Student: The target is an extracellular serine-rich protein from Ceratocystis, possibly just one domain of it.
Target sequence: MRFTIAALLAATAAMAIPTTTPEDSPSKVAKRGTIHTVWVGDTISPDNLQADVGDQVEFHFLPGVHSVVQSSYLDPCRSNGGFGSTSLSTPSDQNQNDMAFLISIKSKKRIWYYNGANDACQRGVVGAINSPENSKRSLEGFRRAAQTESRTVNSFEVKGGVLVQI
Starting minibinder, 89 residues: MTFEVRRFGDHVQVSARRPDGRLVAQANLEREDGDRLAMGFFITSEPVLAELLEALEPVFDALGLSPEQRERVRAVAERQSQERREFLQ

Structure prediction before any mutation:
């Protein structure tokens, strides 16, 4: 999957509205995406963040075995077929894994995810991206539902993102 | 290029570094319940992929992987190498 940071805007320059500057290239709505860092371990920090289209989220992994797996709100601890980092093991003599898992934000849609290693999901190690504060489908509701699950489905392959060296 | 193998319980990590210490490849393999393998790869180029896969053969032996599992590992490594290349363009 290739992420681009540019949103192309079509201008109707021939309309009665003077809608364009004199440009010979696509509209220059330059959007330098923000890279949001999320720390994944026995907790996820920050566990809720807002990201714009064109941003990226870079998951960093603390000591131990951890993963990130995309879920639906109603089925925590189960993959929805979206992104997955697979399990990454970080030795106790390192502050973080040498690798991070990077995803690109392609829409403002809500994203729910969990740490798929061991019983982390049942311990409430979950996160959200673009979850509205006043939604019935809240991160805390997702966390509570995760804590009632009896099984966790882990990611077996890197998908929906890529591993990068820090 | 040198290869390091580290083992953390059921997780095996194989890292490839240039003499200057720069990481140019890493394979992360973990045996799950049954015969499933969790797999994550960082691979910077096709020549590096080829060397990593050769270096993985003794690791496959040590893990007792079937021919089918080995072919799956190679396919996943190739796919993830290509996906990373495309992601970074």
């Amino acid at each position: 999957m290739r992420f681009t940071i540019a949103a192309l805007l079509a201008a109707t320059a021939a309309m009665a509205i003077p809608t364009t500057t004199p440009e010979d290239s696509p509209s220059k709505v330059a959007k330098r995406g923000t890279i949001h860092t999320v720390w994944v371990g026995d907790t996820i920090s920050p566990d809720n963040l807002q990201a714009d289209v064109g941003d990226q989220v870079e998951f960093h992994f603390l000591p131990g075995v951890h993963s990130v797996v995309q879920s639906s709100y109603l089925d925590p601890c189960r993959s929805n077929g979206g992104f997955g980092s697979t399990s990454l093991s970080t030795p106790s003599d390192q502050n973080q894994n040498d690798m991070a898992f990077l995803i690109s934000i392609k829409s403002k849609k809500r994203i729910w995810y969990y740490n798929g290693a061991n019983d982390a999901c049942q311990r409430g190690v979950v996160g959200a991206i673009n979850s509205p504060e006043n939604s019935k489908r809240s991160l805390e509701g997702f966390r509570r539902a995760a804590q009632t699950e009896s099984r966790t489905v882990n990611s077996f392959e890197v998908k929906g993102g890529v591993l990068v060296q820090i | 290029m040198t290869f390091e193998v580290r083992r953390f319980g059921d997780h095996v990590q194989v890292s490839a570094r240039r003499p200057d210490g720069r990481l140019v490849a890493q394979a992360n393999l973990e045996r799950e319940d049954g015969d499933r393998l969790a797999m994550g790869f960082f691979i910077t180029s096709e020549p590096v992929l080829a060397e990593l896969l050769e270096a993985l053969e003794p690791v496959f032996d040590a893990l007792g992987l079937s021919p089918e599992q080995r072919e799956r590992v190679r396919a996943v490594a190739e796919r993830q190498s290509q996906e990373r290349r495309e992601f970074l363009q």
Which site are we considering?

Tutor: A surface of loops and strands, including target residues 85–89, 98–104 and 152–166. All structures and binding effects here are computed, not measured in a laboratory. Each variant is compared with the reference, the best design so far. Initially that is the starting binder, which has no reliable predicted position on the target.

Student: Is p.Arg6Tyr better, worse or the same for binding?

Tutor: About the same, by prediction. With either a charged or an aromatic side chain at this first-strand position, the binder finds no definite placement. The reference stays.

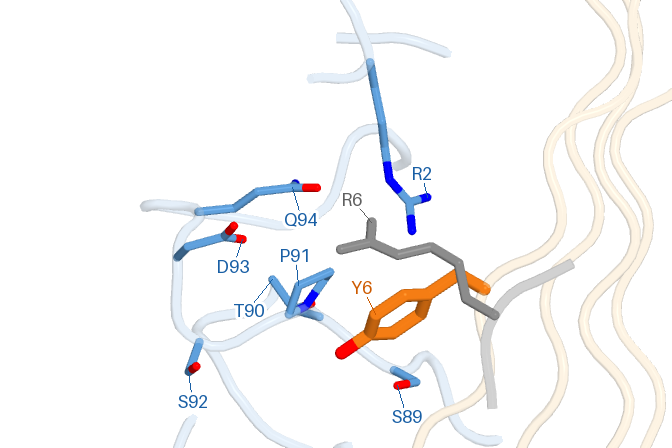
Binder edit p.Arg6Tyr near target Ser89, Pro91 and Asp93, with the old side chain gray, the new one orange and target residues blue. Dashes in these pictures mark polar contacts in a single prediction; the description keeps to bonds found in a majority of the models.

Student: Does p.Ala38Ser gain or lose affinity?

Tutor: It gains a great deal of predicted affinity and becomes the reference. The binder now settles, with Ser38 on its fourth strand hydrogen-bonding to target Thr86. The added hydroxyl plausibly gives this polar loop a partner that alanine cannot.

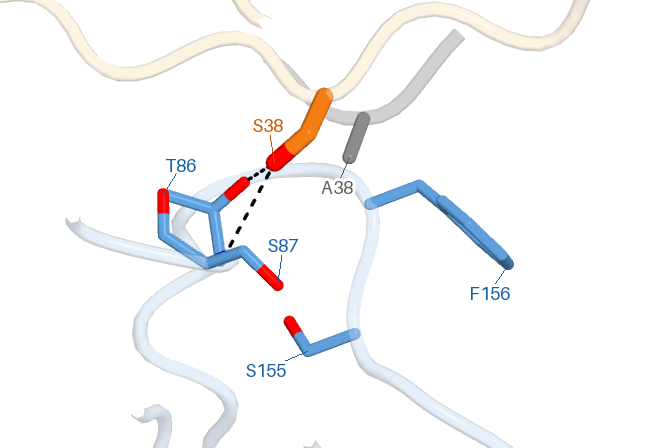
p.Ala38Ser beside target Thr86, Ser87 and Phe156.

Student: Would p.Gln13Tyr + p.Leu37Lys be an upgrade?

Tutor: No, a large predicted downgrade. Binder Gln13, on the second strand, had no lasting target contact, and Leu37, on the fourth, only grazed target Phe156. Yet the placement becomes uncertain, and either edit could be responsible.

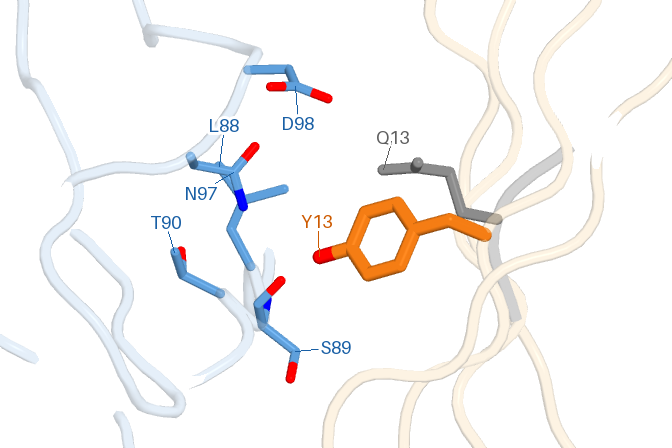
p.Gln13Tyr near target Ser89 and Asp98, with the variant laid onto the earlier pose.

Student: Where does p.Gln13Tyr alone land relative to the reference?

Tutor: Far below it in the predictions. The bulky ring is enough to unsettle this design, although the contacts don't explain why.

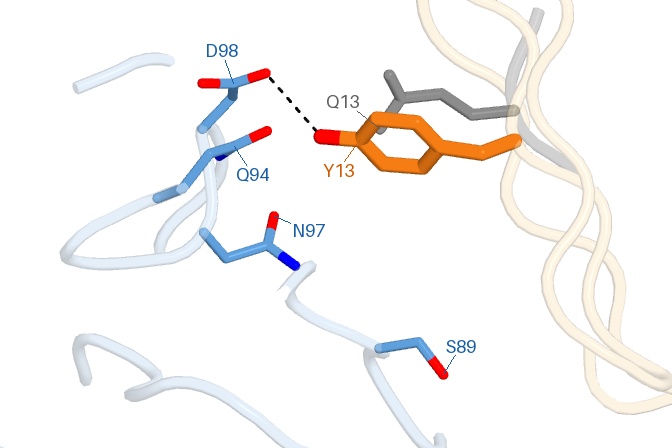
p.Gln13Tyr near target Ser89, Gln94 and Asp98.

Student: Does p.Phe8His + p.Leu23Ile + p.Leu37Val + p.Phe42Leu bind more tightly?

Tutor: No, predicted binding is weaker. Binder Phe8, on the first strand, rested against target Ser89 and Pro91; histidine only brushes Pro91. Loop residue 23 trades packing against target Gln165 for a backbone hydrogen bond to it and contact with Asp98. Val37 still grazes target Phe156, while fourth-strand Leu42 keeps target Met99 but loses Gln165. Thinner packing may be the cost, but no edit is isolated.

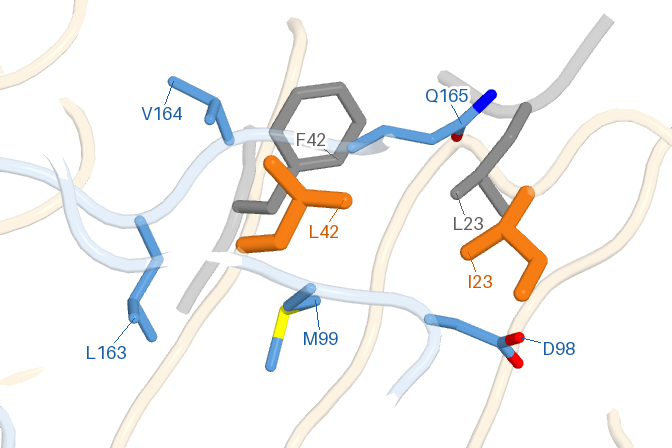
p.Phe42Leu and p.Leu23Ile near target Asp98, Met99 and Gln165.

Student: Is p.Leu37Lys alone better, worse or the same?

Tutor: Far worse, as modelled, with no dependable placement. Leucine hardly met target Phe156, so a charge here may instead disturb the binder's own packing.

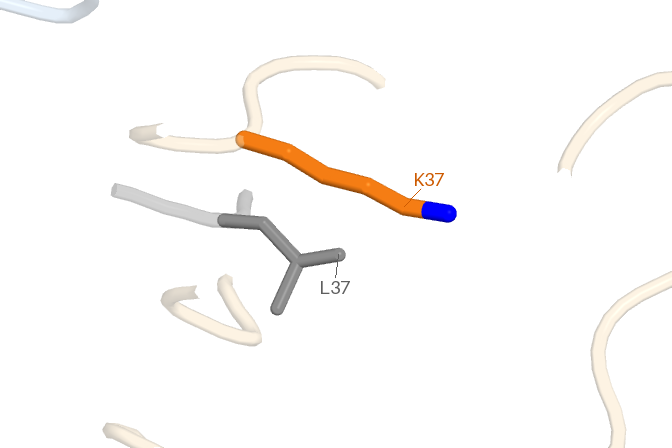
p.Leu37Lys, with no target residue close enough to be drawn.

Student: Does p.Ser38Pro gain or lose affinity?

Tutor: It loses much predicted affinity, and the pose becomes uncertain. Proline removes the hydroxyl that bonded to target Thr86. It also lacks a backbone amide hydrogen, which may disrupt the strand.

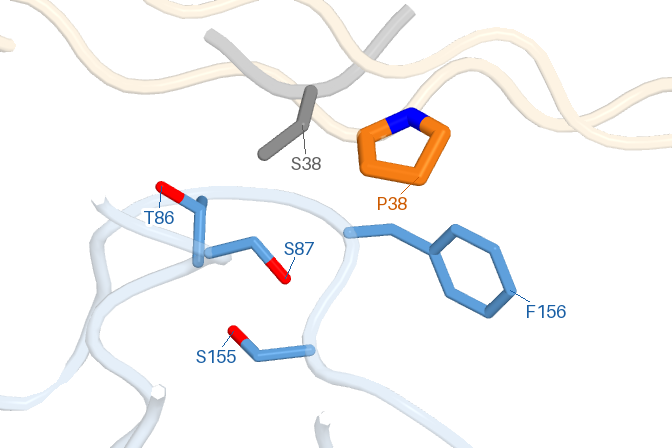
p.Ser38Pro beside target Thr86, Ser87 and Phe156.

Student: Suppose we swap in p.Glu4Arg + p.Phe8Asp + p.Gln13Tyr + p.Phe42Leu. An upgrade?

Tutor: Yes, a predicted upgrade, and all four carry forward. Binder residue 4, on the first strand, still has no stable target contact. Asp8 replaces ring packing with a hydrogen bond to target Ser89, which Tyr13 also bonds to and leans on. Leu42 adds target Leu163 and Val164 to phenylalanine's partners, Met99 and Gln165. Binder Arg84 gains a hydrogen bond to the target's Leu163 backbone, while Arg6 loses one to target Gln94.

The credit cannot be divided. Tyr13 and Leu42 both appeared in weaker variants, so their surroundings seem to matter.

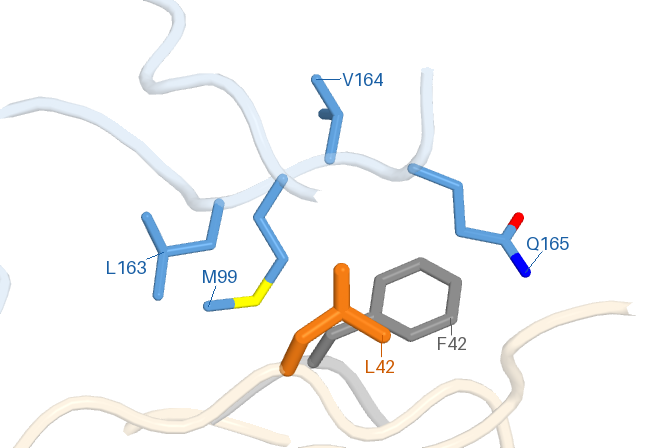
p.Phe42Leu among target Met99, Leu163, Val164 and Gln165.

Student: Where does p.Glu30Phe land?

Tutor: Above the reference in predicted binding, so it takes over. Glutamate on the third strand scarcely reached target Ser87, whereas phenylalanine lies against it. A broad, uncharged ring probably covers this loop better. Elsewhere, binder Tyr13 gains a hydrogen bond to the target's Ser89 backbone, Arg84 gains one to target Gln165, and Phe87 meets target Gly161.

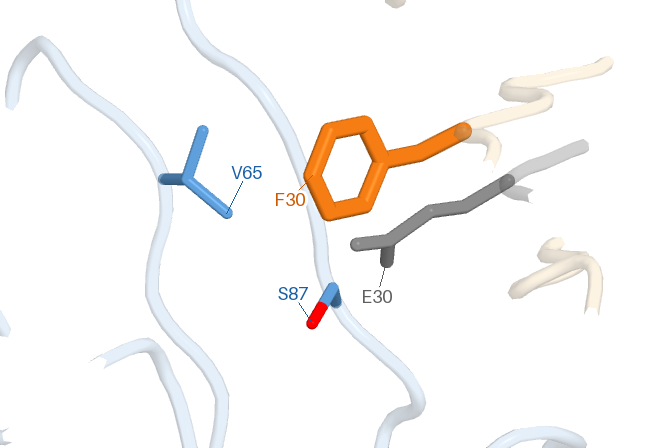
p.Glu30Phe near target Val65 and Ser87.

Student: Does p.Gly40Asn + p.Arg72Asn bind more tightly?

Tutor: Yes, it is predicted to, and it becomes the reference. Binder Gly40, on the fourth strand, only skimmed target Thr86, Met99, Val158 and Leu163. Asparagine fits against Thr86 and Leu163 and hydrogen-bonds to Thr86 and the Ser87 backbone. On the second helix, residue 72 gives up its salt bridge to target Glu157 for a faint contact.

The pose shifts: binder Leu23 gains target Met99, Arg6 loses target Pro91 and Asp93, and His11 loses its hydrogen bond to target Ser89. Filling the space at 40 with an amide is a plausible explanation, but neither edit appears alone.

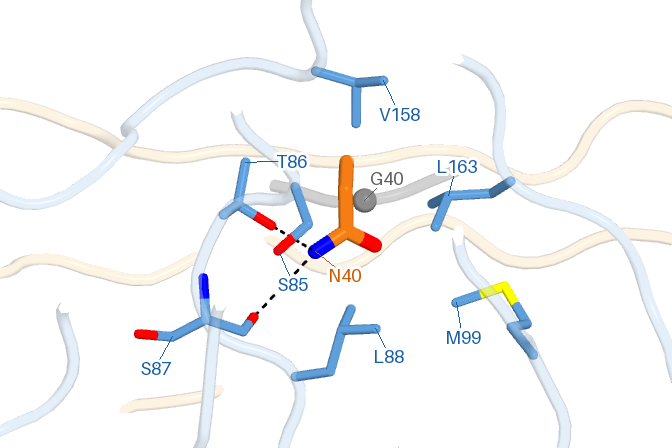
p.Gly40Asn near target Thr86, Ser87 and Leu163.

Student: Is p.Asp8Asn + p.Glu32Leu + p.Arg36Tyr + p.Met39Arg better, worse or the same?

Tutor: Far worse by prediction, with no trustworthy placement. Binder Asp8 was only brushing target Ser89, but loop residue Glu32 hydrogen-bonded to target Ser87 and Asn154, which leucine's side chain cannot do. Arg36, also in a loop, lay against target Phe156, and fourth-strand Met39 paired with it backbone to backbone. Arginine could make that same bond, so any harm at 39 would probably be indirect. The blame remains unassigned.

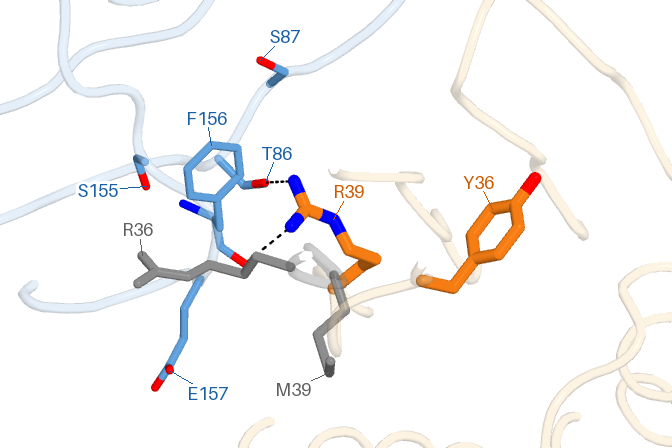
p.Met39Arg and p.Arg36Tyr near target Ser155, Phe156 and Glu157.

Student: Does p.Tyr13Gln gain or lose affinity?

Tutor: Neither; predicted affinity is roughly conserved, and the reference keeps Tyr13. By now that tyrosine only grazes target Ser89, and glutamine makes no lasting contact. Binder Gln26 picks up target Met99, while Glu32 loses its hydrogen bonds to target Ser87 and Asn154. Neither the ring nor those bonds seem essential here.

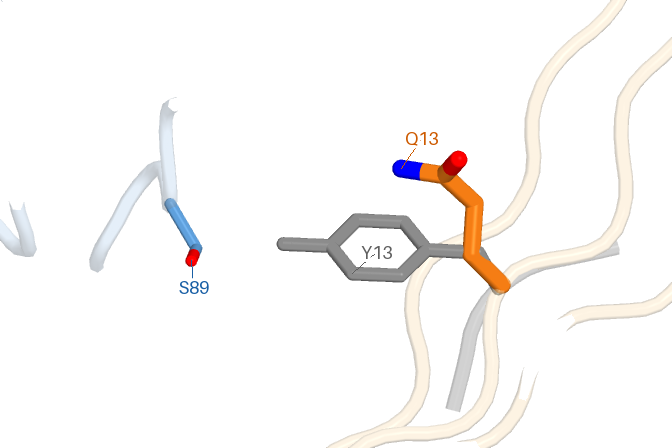
p.Tyr13Gln beside target Ser89.

Student: Would p.Phe41Ala + p.Leu42Ala be an upgrade?

Tutor: No, a steep predicted downgrade that leaves the pose unresolved. Binder Leu42 nestled against target Met99, Val164 and Gln165, while neighbouring Phe41 hardly contacted target Leu163. Alanines probably leave this largely hydrophobic patch uncovered, and losing Phe41 may also weaken the binder's fold.

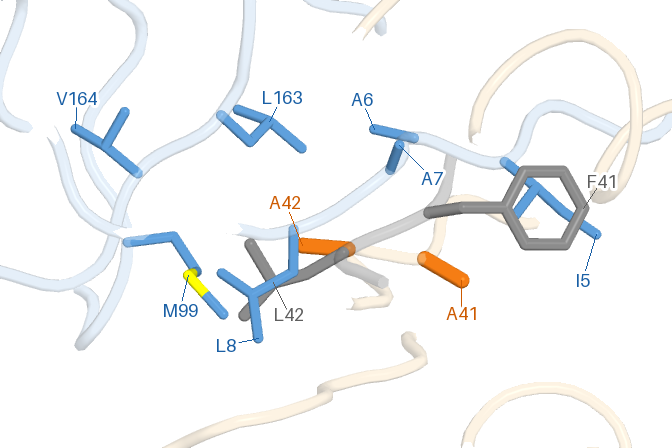
p.Leu42Ala and p.Phe41Ala near target Met99, Leu163 and Val164.

Student: Where does p.Asn28Asp + p.Val76Leu land?

Tutor: Far below the reference, as computed. Third-strand residue 28 moves its faint contact from target Ser87 to Ser89. On the second helix, Val76 sat against target Glu157, which leucine scarcely reaches. Binder Glu32 also loses its bonds to target Ser87 and Asn154, but that happened without clear cost in p.Tyr13Gln. These modest changes don't fully explain the drop.

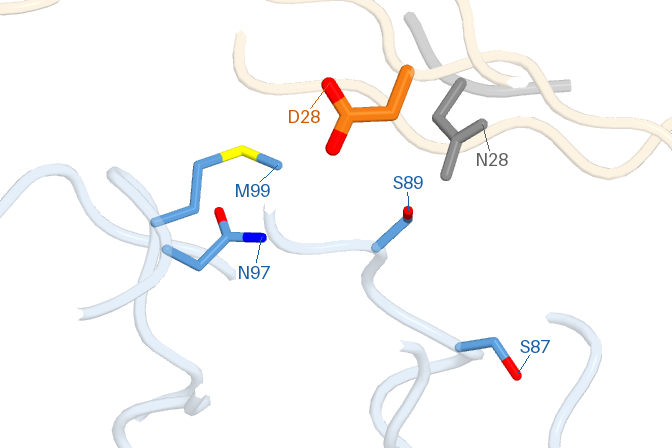
p.Asn28Asp near target Ser87, Ser89 and Met99.

Student: Does p.Gln80Ser + p.Arg84Phe bind more tightly?

Tutor: No, binding is expected to be much weaker, with no firm placement. Both sit on the second helix. Gln80 contacted target Val158, and Arg84 lay along target Val162 while hydrogen-bonding to Gln165 and the Leu163 backbone. Serine may be too short, and phenylalanine's ring cannot donate those bonds; either could matter.

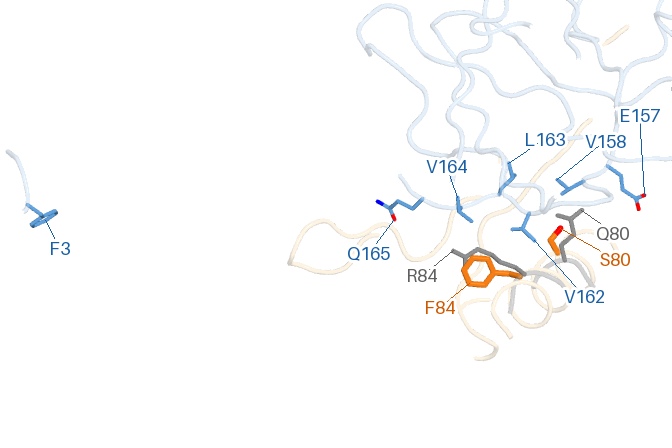
p.Arg84Phe and p.Gln80Ser near target Val158, Val162, Leu163 and Gln165.

Student: Is p.Arg22Tyr + p.Leu23Pro + p.Leu42Met + p.Phe87Tyr better, worse or the same?

Tutor: Worse in the predictions, and the pose differs. In the binder's loop, residue 22 loses target Gln165, and residue 23 moves from Met99 to Gln165. Residue 42 exchanges target Met99, Val164 and Gln165 for Leu163. On the second helix, Phe87 covered target Leu102, Ile103, Ser104 and Val162; tyrosine hydrogen-bonds to Ser104 and rests on Gly160, Gly161 and Val162. The new bonds may not repay the lost hydrophobic packing, though no edit is isolated.

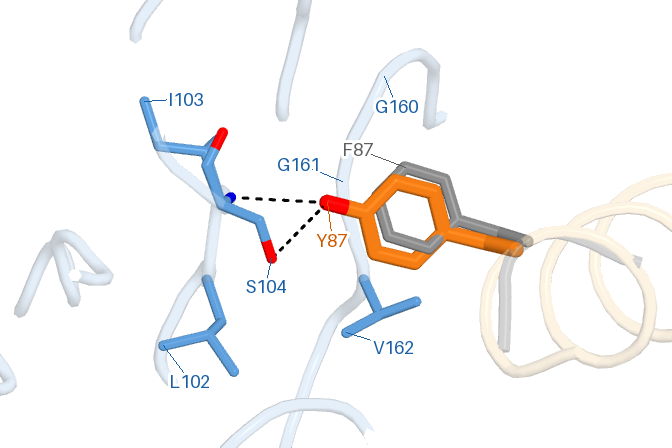
p.Phe87Tyr near target Leu102, Ser104 and Val162, with the old binder laid onto the new pose.

Student: Which design is best overall?

Tutor: The one carrying p.Glu4Arg + p.Phe8Asp + p.Gln13Tyr + p.Glu30Phe + p.Ala38Ser + p.Gly40Asn + p.Phe42Leu + p.Arg72Asn. It has a well-defined modelled interface and far better predicted binding than the start.
Final sequence: MTFRVRRDGDHVYVSARRPDGRLVAQANLFREDGDRLSMNFLITSEPVLAELLEALEPVFDALGLSPEQRENVRAVAERQSQERREFLQ

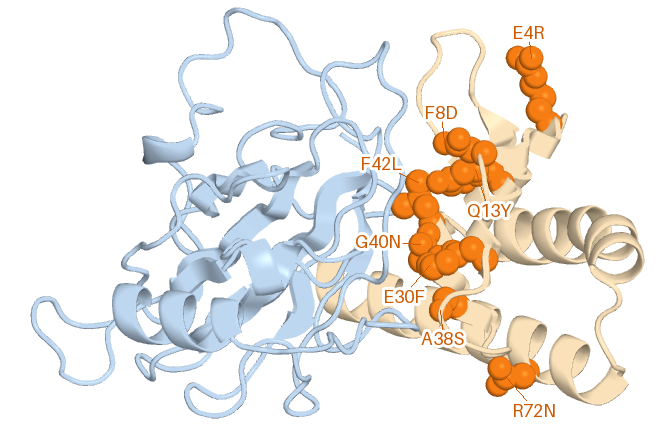
The whole final complex, with the target pale blue, the binder pale orange and side chains that differ from the start as orange spheres.

Student: So what does this target want from a binder?

Tutor: Around target Thr86 and Ser87, the predictions favor an aromatic ring at binder 30, serine at 38 and asparagine at 40. In the final pose, Asn40 bonds to Thr86, while Ser38 rests against target Phe156 alongside Arg36 and the backbone pairing from Met39.

They also favor hydrophobic cover: Leu23 and Leu42 on target Met99, and Phe87 on the Leu102–Ser104 strand and Val162. Along the helix, binder Val76, Gln80 and Arg84 follow target Glu157 to Gln165, with Arg84 donating hydrogen bonds. Binder Arg17 and Arg79 form salt bridges with target Asp98 and Glu157. Support for most of these comes from contacts or combined edits.

The predictions argue against lysine at binder 37, proline at 38, shrinking 41 and 42 together, and pairing Asp28 with Leu76 or Ser80 with Phe84. Tyrosine at 13 depends on context, so each edit needs judging in the design that carries it.